The target is a bacterial methylated-DNA--protein-cysteine methyltransferase.

Target sequence: MIGRSIKLSIGDITVWKDDYGIAKITMESGHSSDDSLLLEAQRQLLEYDKGKLKYFELPLSLHGTNFQKKVWNELLNIPWGKTISYSEIANNIGHNKAYRAVGTAVGENPVPIIIPCHRVIRKDGKLGGFALGTLIKYKLLSIENDKYV

Starting minibinder sequence: NEEELESLIEETKYFFKEAIVKYKKVKKAVKNGKDRKEDLALLKSFINSFKEELKEYEEKLKKLQ

The predicted pose of the binder on its target:
């Protein structure tokens, strides 16, 4: 995979692609590929960070089980500025008793931010897991919901 | 790694304080009849998580020193 590091308000990230699309985001720096897809991902992520872009239009290359992919694709349906519960995701993918397994799959999201796992909370109002940690979840939700101010 | 942990602690403290300020504003809005109880609950959850994480980070930092 090749990657490009981007300075965002939430921190430094690296976006990674394979031959088929965007495959991974990690919390690291020092990567400088000028691949055209990575440059477009950078453009969209910078606009998202400024509150100007509400949904991503990027080809994704997701590797995982069929169940993981169902969960990750359902995350893509959560609108900017909205949150849903783990049990709602489980219902939406036809596995209404699998909220625990859904929680694991949400935490294993390979492409956070673009696949919006930060938009998932527990039904009891507790945060639940997030691939990049609590601080970044707070920052991302703050970008999407100025009314928290 | 010690420097990274110190930086994480300082940043978490900053956003912990910010979340408390937001919580107080939203709590006032809810008392004034605004429909923001879910925002208030979410902010309280973040504040509690930041507090717990700061305790863990500070314990870990002591072990590195």
């Amino acid at each position: 995979m090749i990657g490009r590091s981007i300075k965002l308000s939430i921190g430094d990230i690296t976006v990674w692609k394979d031959d088929y699309g965007i495959a991974k985001i990690t919390m690291e720096s020092g990567h400088s590929s000028d691949d055209s897809l990575l440059l477009e991902a950078q453009r969209q992520l910078l606009e998202y960070d400024k509150g100007k872009l509400k949904y991503f239009e990027l080809p994704l290359s997701l590797h995982g089980t069929n169940f993981q992919k169902k969960v990750w694709n359902e995350l893509l349906n959560i609108p900017w500025g909205k949150t849903i519960s783990y049990s709602e995701i489980a219902n939406n993918i036809g596995h209404n008793k699998a909220y625990r397994a859904v929680g694991t799959a949400v935490g294993e999201n390979p492409v956070p931010i673009i696949i919006p796992c930060h938009r998932v909370i527990r039904k009891d109002g507790k945060l639940g897991g997030f691939a990049l940690g609590t601080l970044i979840k707070y920052k991302l939700l703050s970008i999407e919901n100025d009314k928290y101010v | 790694n010690e420097e990274e942990l110190e930086s994480l602690i300082e940043e978490t403290k900053y956003f912990f304080k910010e979340a408390i300020v937001k919580y107080k504003k939203v709590k006032k809005a809810v008392k004034n009849g605004k429909d923001r109880k879910e925002d208030l609950a979410l902010l309280k959850s973040f504040i509690n998580s930041f507090k717990e994480e700061l305790k863990e980070y500070e314990e870990k930092l002591k072990k590195l020193q």

All structures and binding effects described here come from computation, and experiments would be needed to confirm them.

## Mutant 1: positions 11, 15, 39 and 50

Q: What does E11→M + F15→H + D39→E + F50→I do to the starting binder, our first parent sequence?

A: It is predicted to destabilize the complex greatly. In the parent sequence, F15 on helix 1 and F50 on helix 2 both cover target L135 and Y138. Binder E11 forms a salt bridge with target K139, and binder D39 rests against target Y148. The mutant has no reliable modelled position on the target. Losing a charge pair and two large hydrophobic rings could explain this, though the four effects cannot be separated.

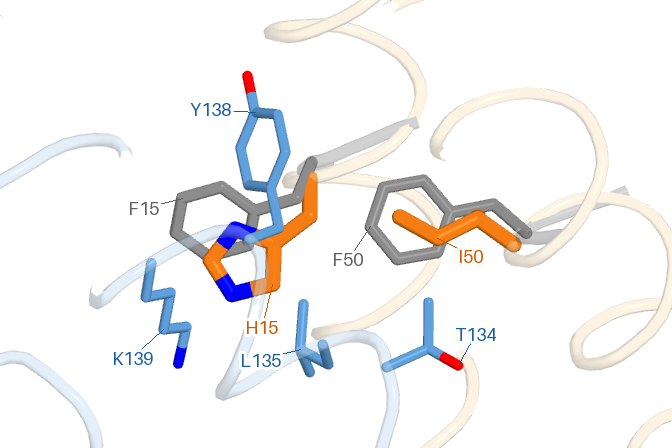
F15→H and F50→I overlaid on the parent's pose near target T134, L135, Y138 and K139, with old side chains gray, new ones orange and target residues blue. Here and below, any dashes link polar atoms that lie close in one sampled model; the description keeps to bonds found in a majority of the models.

## Mutant 2: positions 11, 15, 18 and 53

Q: How does E11→M + F15→L + E18→A + E53→D fare?

A: A large destabilization is predicted, and the binder's placement becomes uncertain. Methionine again cannot pair with target K139, and leucine lacks the flat face of binder F15. Alanine cannot make the hydrogen bond from binder E18 to target Y138, while the shorter D53 may fall short of target T134, the partner of E53. Any of these could contribute.

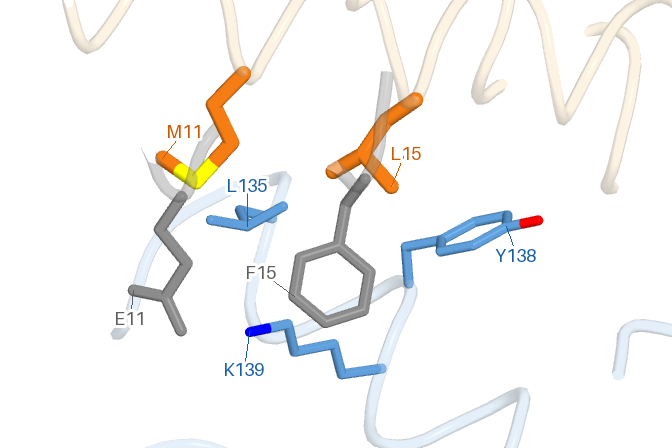
F15→L and E11→M beside target L135, Y138 and K139.

## Mutant 3: positions 8, 18, 19 and 22

Q: What follows from L8→V + E18→D + A19→L + K22→E, all on helix 1?

A: The set is predicted to destabilize the complex severely. In the parent sequence, L8 only grazes target L135, E18 and A19 meet target Y138, and K22 hydrogen-bonds to target S142 while lying against V149. No dependable arrangement emerges for the mutant. Reversing the charge at 22 while resizing two neighbors of target Y138 may disturb this side of the interface.

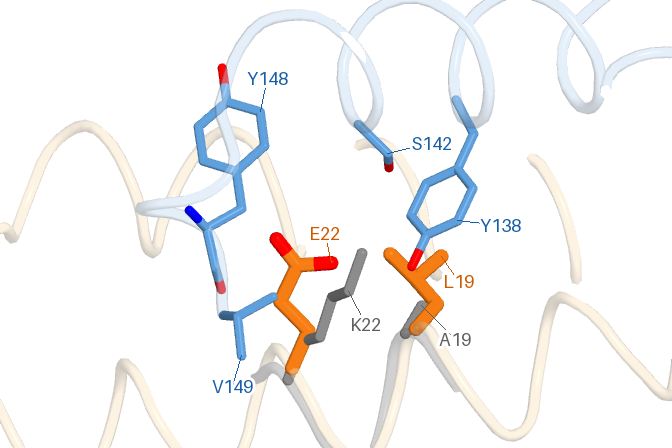
K22→E and A19→L overlaid on the parent's pose, with target Y138, S142, Y148 and V149.

## Mutant 4: positions 18, 22, 42 and 53

Q: What is the effect of E18→I + K22→I + L42→I + E53→H?

A: The predicted complex is far less stable, with no well-defined binding mode. Three binder side chains that hydrogen-bond to target Y138, S142 and T134 are replaced together, and binder L42, which touches target Y148, changes shape. Isoleucine offers no side-chain hydrogen bond and branches close to the backbone, so it may fit these helical sites poorly.

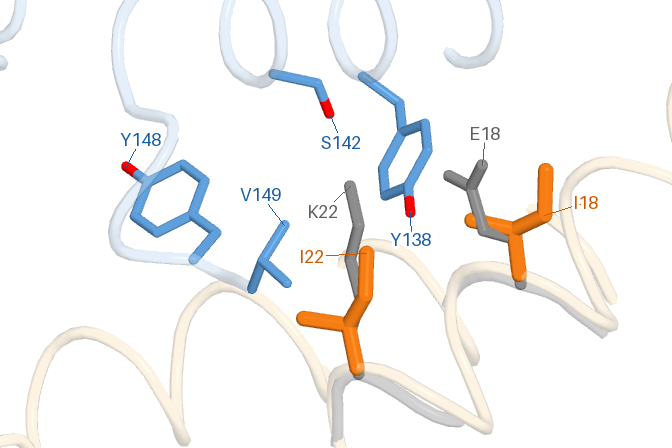
K22→I and E18→I overlaid on the parent's pose, with target Y138, S142, Y148 and V149.

## Mutant 5: positions 26 and 50

Q: What happens with V26→I + F50→T?

A: This pair is predicted to destabilize the complex sharply. Binder V26 has no lasting contact with the target, whereas binder F50 spans target T134, L135 and Y138. The mutant cannot be placed with confidence. Position 50 is the likelier cause, since a small, polar threonine would leave much of that patch uncovered.

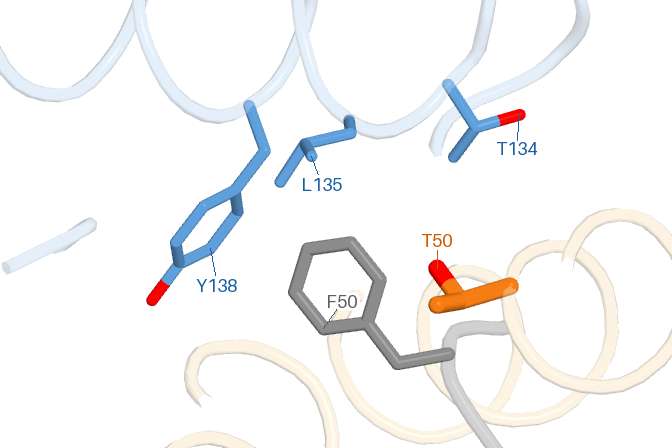
F50→T beside target T134, L135 and Y138.

## Mutant 6: positions 38 and 41

Q: What does E38→K + A41→I do on helix 2?

A: It is predicted to stabilize the complex, and this mutant becomes the parent sequence. Neither original residue touches the target consistently, nor does the new K38. I41, however, reaches target G125, in a loop where glycine leaves room for a bulky neighbor. Binder L42 gains contact with target L127, and binder K22 and L43 with target Y148, although binder S45 loses its hydrogen bond to the G125 backbone. The wider packing plausibly explains the gain, but the two mutations are not tested apart.

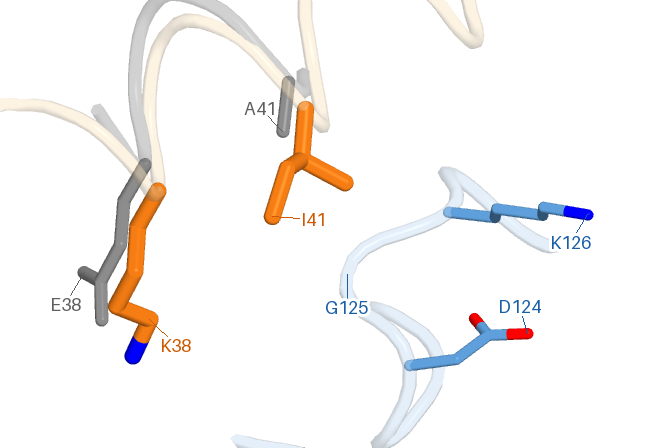
A41→I and E38→K near target D124, G125 and K126.

## Mutant 7: positions 22 and 45

Q: How does the new parent sequence respond to K22→N + S45→D?

A: A steep loss of stability is predicted. Before the change, binder K22 hydrogen-bonds to target S142 and leans on Y148, while binder S45 touches target K126 and hydrogen-bonds to the L127 backbone. Asparagine has less reach than lysine, and aspartate adds a charge beside the loop. With no trustworthy structure for the mutant, the cause stays open.

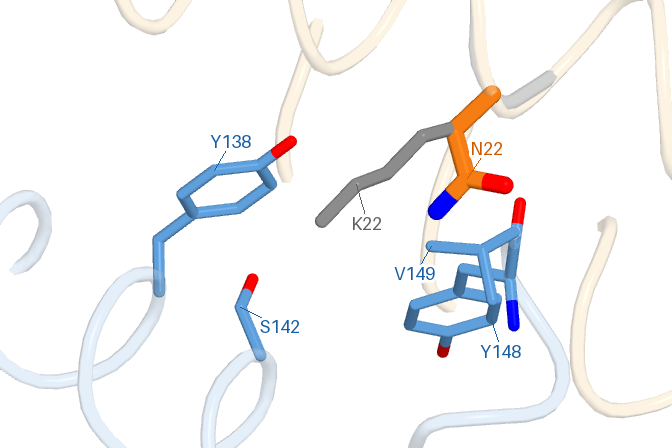
K22→N overlaid on the parent's pose, with target Y138, S142, Y148 and V149.

## Mutant 8: positions 49 and 50

Q: What comes of S49→A + F50→S?

A: The pair is predicted to destabilize the complex heavily. Binder A49 sits more closely against target T134 than serine does, but S50 keeps none of the phenylalanine's contacts with target T134, L135 and Y138. Binder L43 and F46 pick up target Y138 and L135 respectively, yet F15, E18 and A19 all lose contact with Y138. This suggests that the ring at 50 also helps seat the other helix.

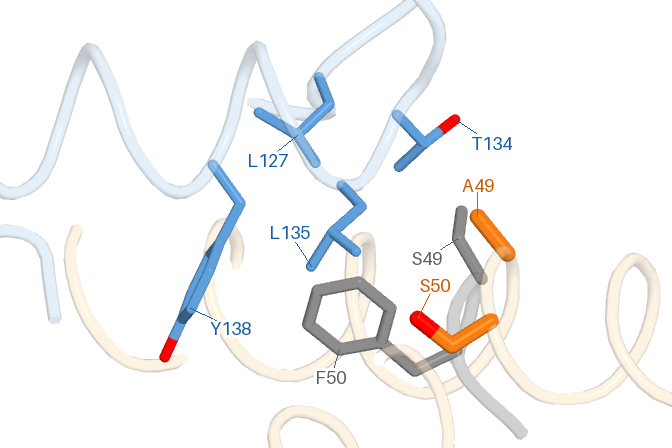
F50→S and S49→A with target L127, T134, L135 and Y138.

## Mutant 9: positions 15, 18, 22 and 43

Q: What about F15→Y + E18→L + K22→N + L43→F?

A: Together they are predicted to stabilize the complex, so all four enter the parent sequence. Binder Y15 keeps the ring contacts with target L135, Y138 and K139, and L18 replaces a hydrogen bond to Y138 with nonpolar packing. N22 leaves target S142 and hydrogen-bonds to Y138 and the Y148 backbone. F43 extends from target Y148 to Y138 and K147. These gains apparently outweigh the contacts lost between binder A19 and target Y138, and between binder R36 and target K147. K22→N also appears in mutant 7, so its value seems to depend on the accompanying residues.

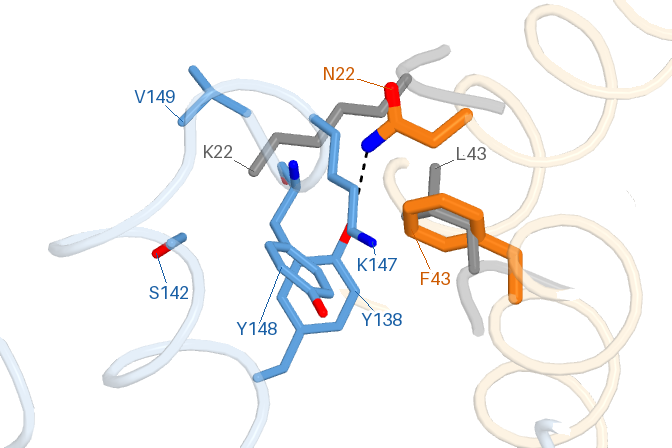
K22→N and L43→F among target Y138, S142, K147, Y148 and V149.

## Mutant 10: positions 21 and 45

Q: What does V21→K + S45→D change?

A: Predicted stability stays about the same, and the parent sequence is kept. Binder position 21 makes no regular target contact with either residue. Like serine, binder D45 touches target K126 and L127 and hydrogen-bonds to the L127 backbone. Aspartate therefore appears tolerated in this background.

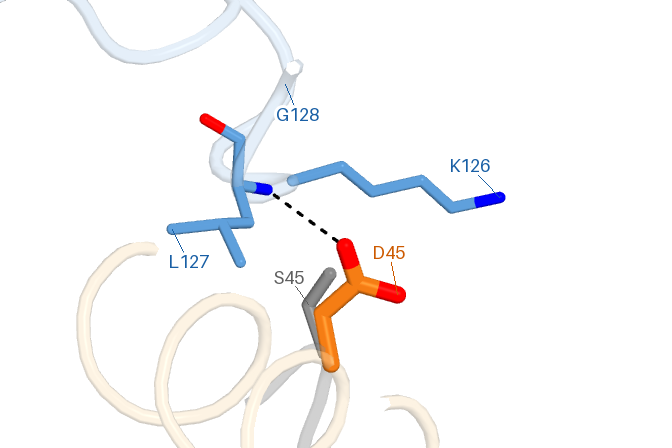
S45→D beside target K126, L127 and G128.

## Mutant 11: positions 24, 45, 49 and 53

Q: How does K24→R + S45→D + S49→N + E53→D compare?

A: This combination is predicted to stabilize the complex and is carried forward as the parent sequence. The contacts do not explain why. Binder R24 stays clear of the target, D45 retains the serine's loop contacts, and N49 meets target T134 as S49 does. D53 even gives up the hydrogen bond to T134, which suggests that this bond is dispensable here.

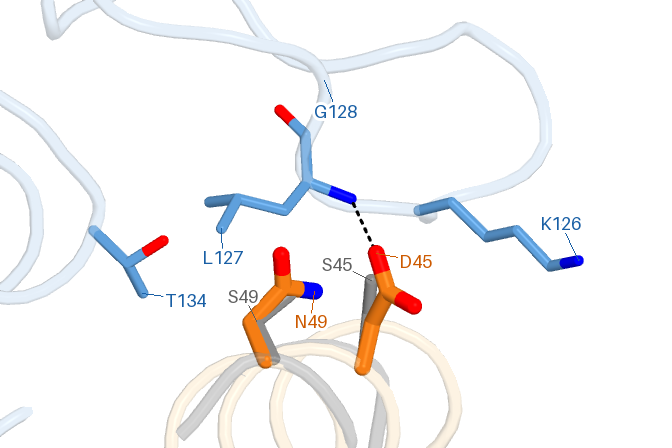
S45→D and S49→N with target K126, L127, G128 and T134.

## Mutant 12: positions 8, 18, 25 and 36

Q: What results from L8→A + L18→F + K25→M + R36→Y?

A: The mutations are predicted to destabilize the complex substantially. Binder L18 fits against target Y138, whereas F18 only brushes Y138 and Y148, perhaps because its rigid ring cannot settle as closely. Binder positions 8, 25 and 36 lose their faint contacts with target L135, V149 and K147. A new hydrogen bond from binder N22 to the target K147 backbone does not appear to compensate.

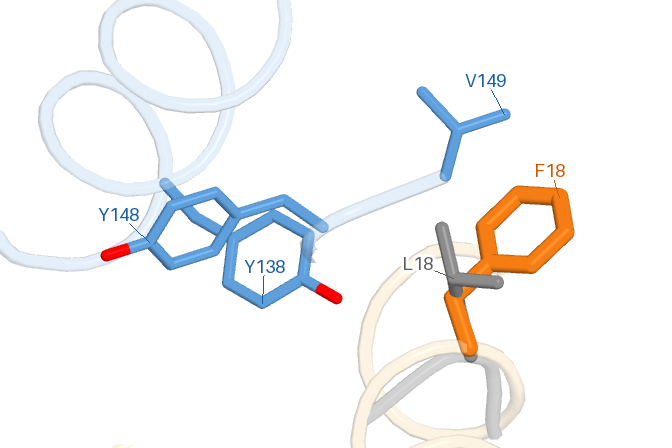
L18→F near target Y138, Y148 and V149.

## Mutant 13: positions 8, 11, 42 and 45

Q: Where does L8→I + E11→F + L42→V + D45→N lead?

A: It leads to a large predicted destabilization. Binder I8 slips away from target L135, and F11 hardly reaches it while forfeiting the salt bridge to K139. Binder L42 contacts target I121, L127 and Y148 and shares a backbone hydrogen bond with G125, but the shorter V42 keeps only Y148. N45 shifts its hydrogen bond from the target L127 backbone to that of G125. Binder K38 and I41 also lose contacts with target K123 and K126. Despite new packing by binder F46 and N49, the hold on the loop seems looser.

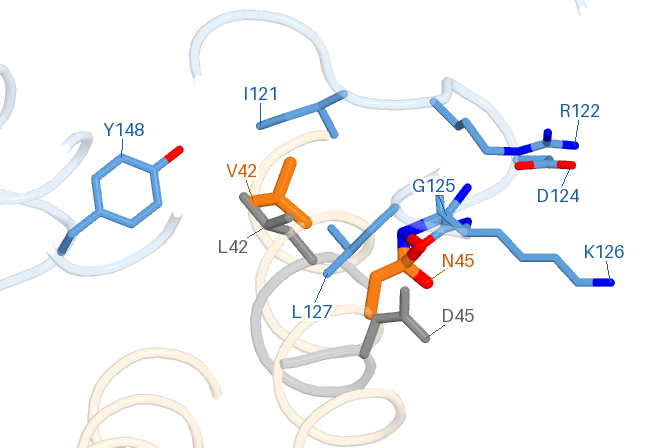
D45→N and L42→V with target I121, R122, D124, G125, K126, L127 and Y148.

## Mutant 14: positions 8, 19, 39 and 49

Q: What is the outcome of L8→Q + A19→L + D39→N + N49→Q?

A: The mutant is predicted to destabilize the complex, though less drastically than mutant 13. Neutral N39 loses the salt bridge to target K147, which binder D35 takes up. L19 gains contact with target Y138, but binder L18 and F43 lose theirs, possibly through crowding, and binder L42 parts from target Y148. Q49 still meets target T134, while Q8 drifts off target L135. The new contacts seem to come at the expense of established ones.

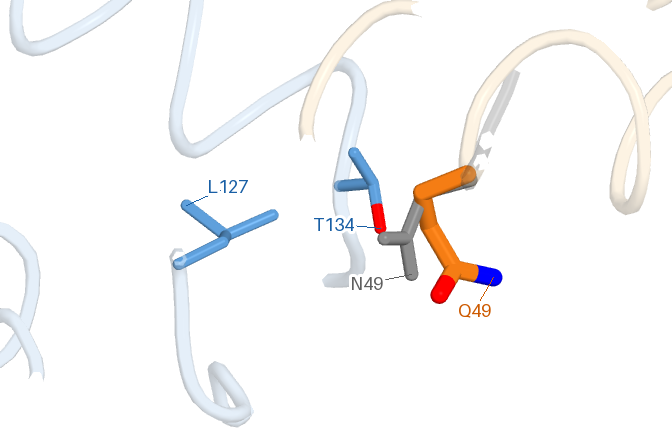
N49→Q beside target L127 and T134.

## Mutant 15: positions 18, 22, 43 and 46

Q: What happens with L18→I + N22→W + F43→L + F46→M?

A: Predicted stability falls sharply, and no convincing bound arrangement remains. All four parent residues engage target Y138, and binder F46 also reaches target L127, T134 and Y148. Removing two rings while replacing the small hydrogen-bonding N22 with bulky tryptophan probably disrupts the center of the interface.

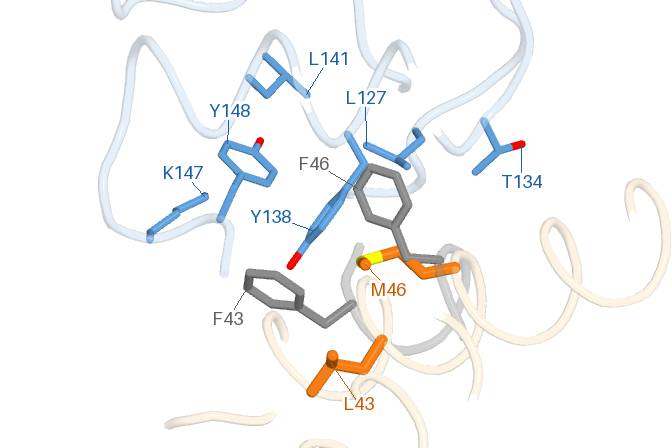
F46→M and F43→L with target L127, T134, Y138, L141, K147 and Y148.

## Mutant 16: positions 18, 22, 41 and 43

Q: How does L18→I + N22→I + I41→V + F43→Y fare?

A: It is predicted to destabilize the complex greatly, leaving the binder's position unresolved. Binder I22 cannot reproduce the asparagine's hydrogen bonds, and I18 presents a different shape to target Y138. V41 has less reach toward target G125 and K126, while Y43 adds a hydroxyl near target Y138, K147 and Y148. No single mutation can be blamed.

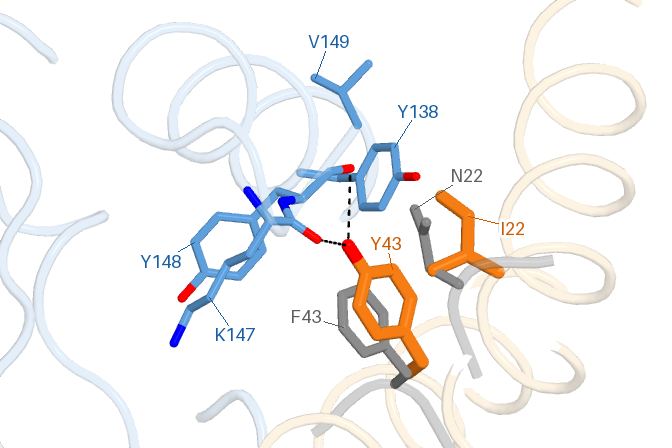
F43→Y and N22→I with target Y138, K147, Y148 and V149.

## What the target asks of a binder

The best design is mutant 11, which accumulates the mutations of mutants 6, 9 and 11. Its modelled interface is confident, and its complex is predicted to be far more stable than the starting one.

Its sequence: NEEELESLIEETKYYFKLAIVNYRKVKKAVKNGKDRKKDLILFKDFINNFKEDLKEYEEKLKKLQ

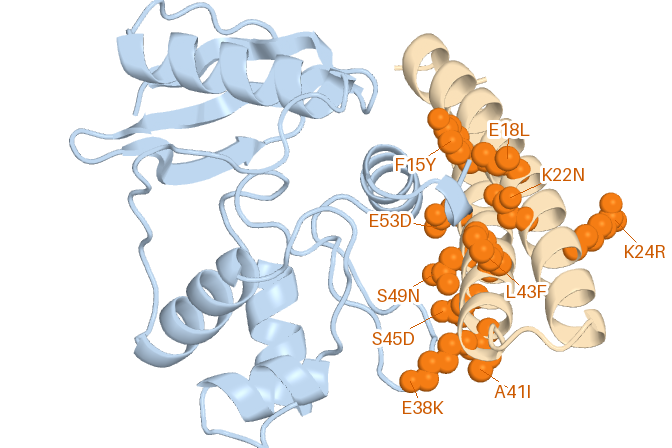
The whole final complex, with the target pale blue, the binder pale orange and side chains that differ from the start as orange spheres.

The predictions favor surrounding target Y138 with large nonpolar surfaces: aromatic rings at binder positions 15, 43, 46 and 50, and leucine at 18. The same rings cover neighboring target L135 and Y148. In this setting, a compact asparagine at binder position 22 supplies hydrogen bonds to target Y138 and the Y148 backbone.

Along the target loop from I121 to L127, the models favor isoleucine at binder position 41, leucine at 42, and serine or aspartate at 45 to bond with the backbone. Binder K38 adds a hydrogen bond to the target K123 backbone. At the edges, acidic residues at binder positions 11 and 39 pair with target K139 and K147, while position 49 accepts serine or asparagine against target T134.

The changes to avoid, by these predictions, are shrinking F50, shortening L42, removing either salt bridge, enlarging A19, and putting isoleucine at 18 or a bulky hydrophobic residue at 22. Each is seen only alongside other mutations, so these preferences are inferred from combinations.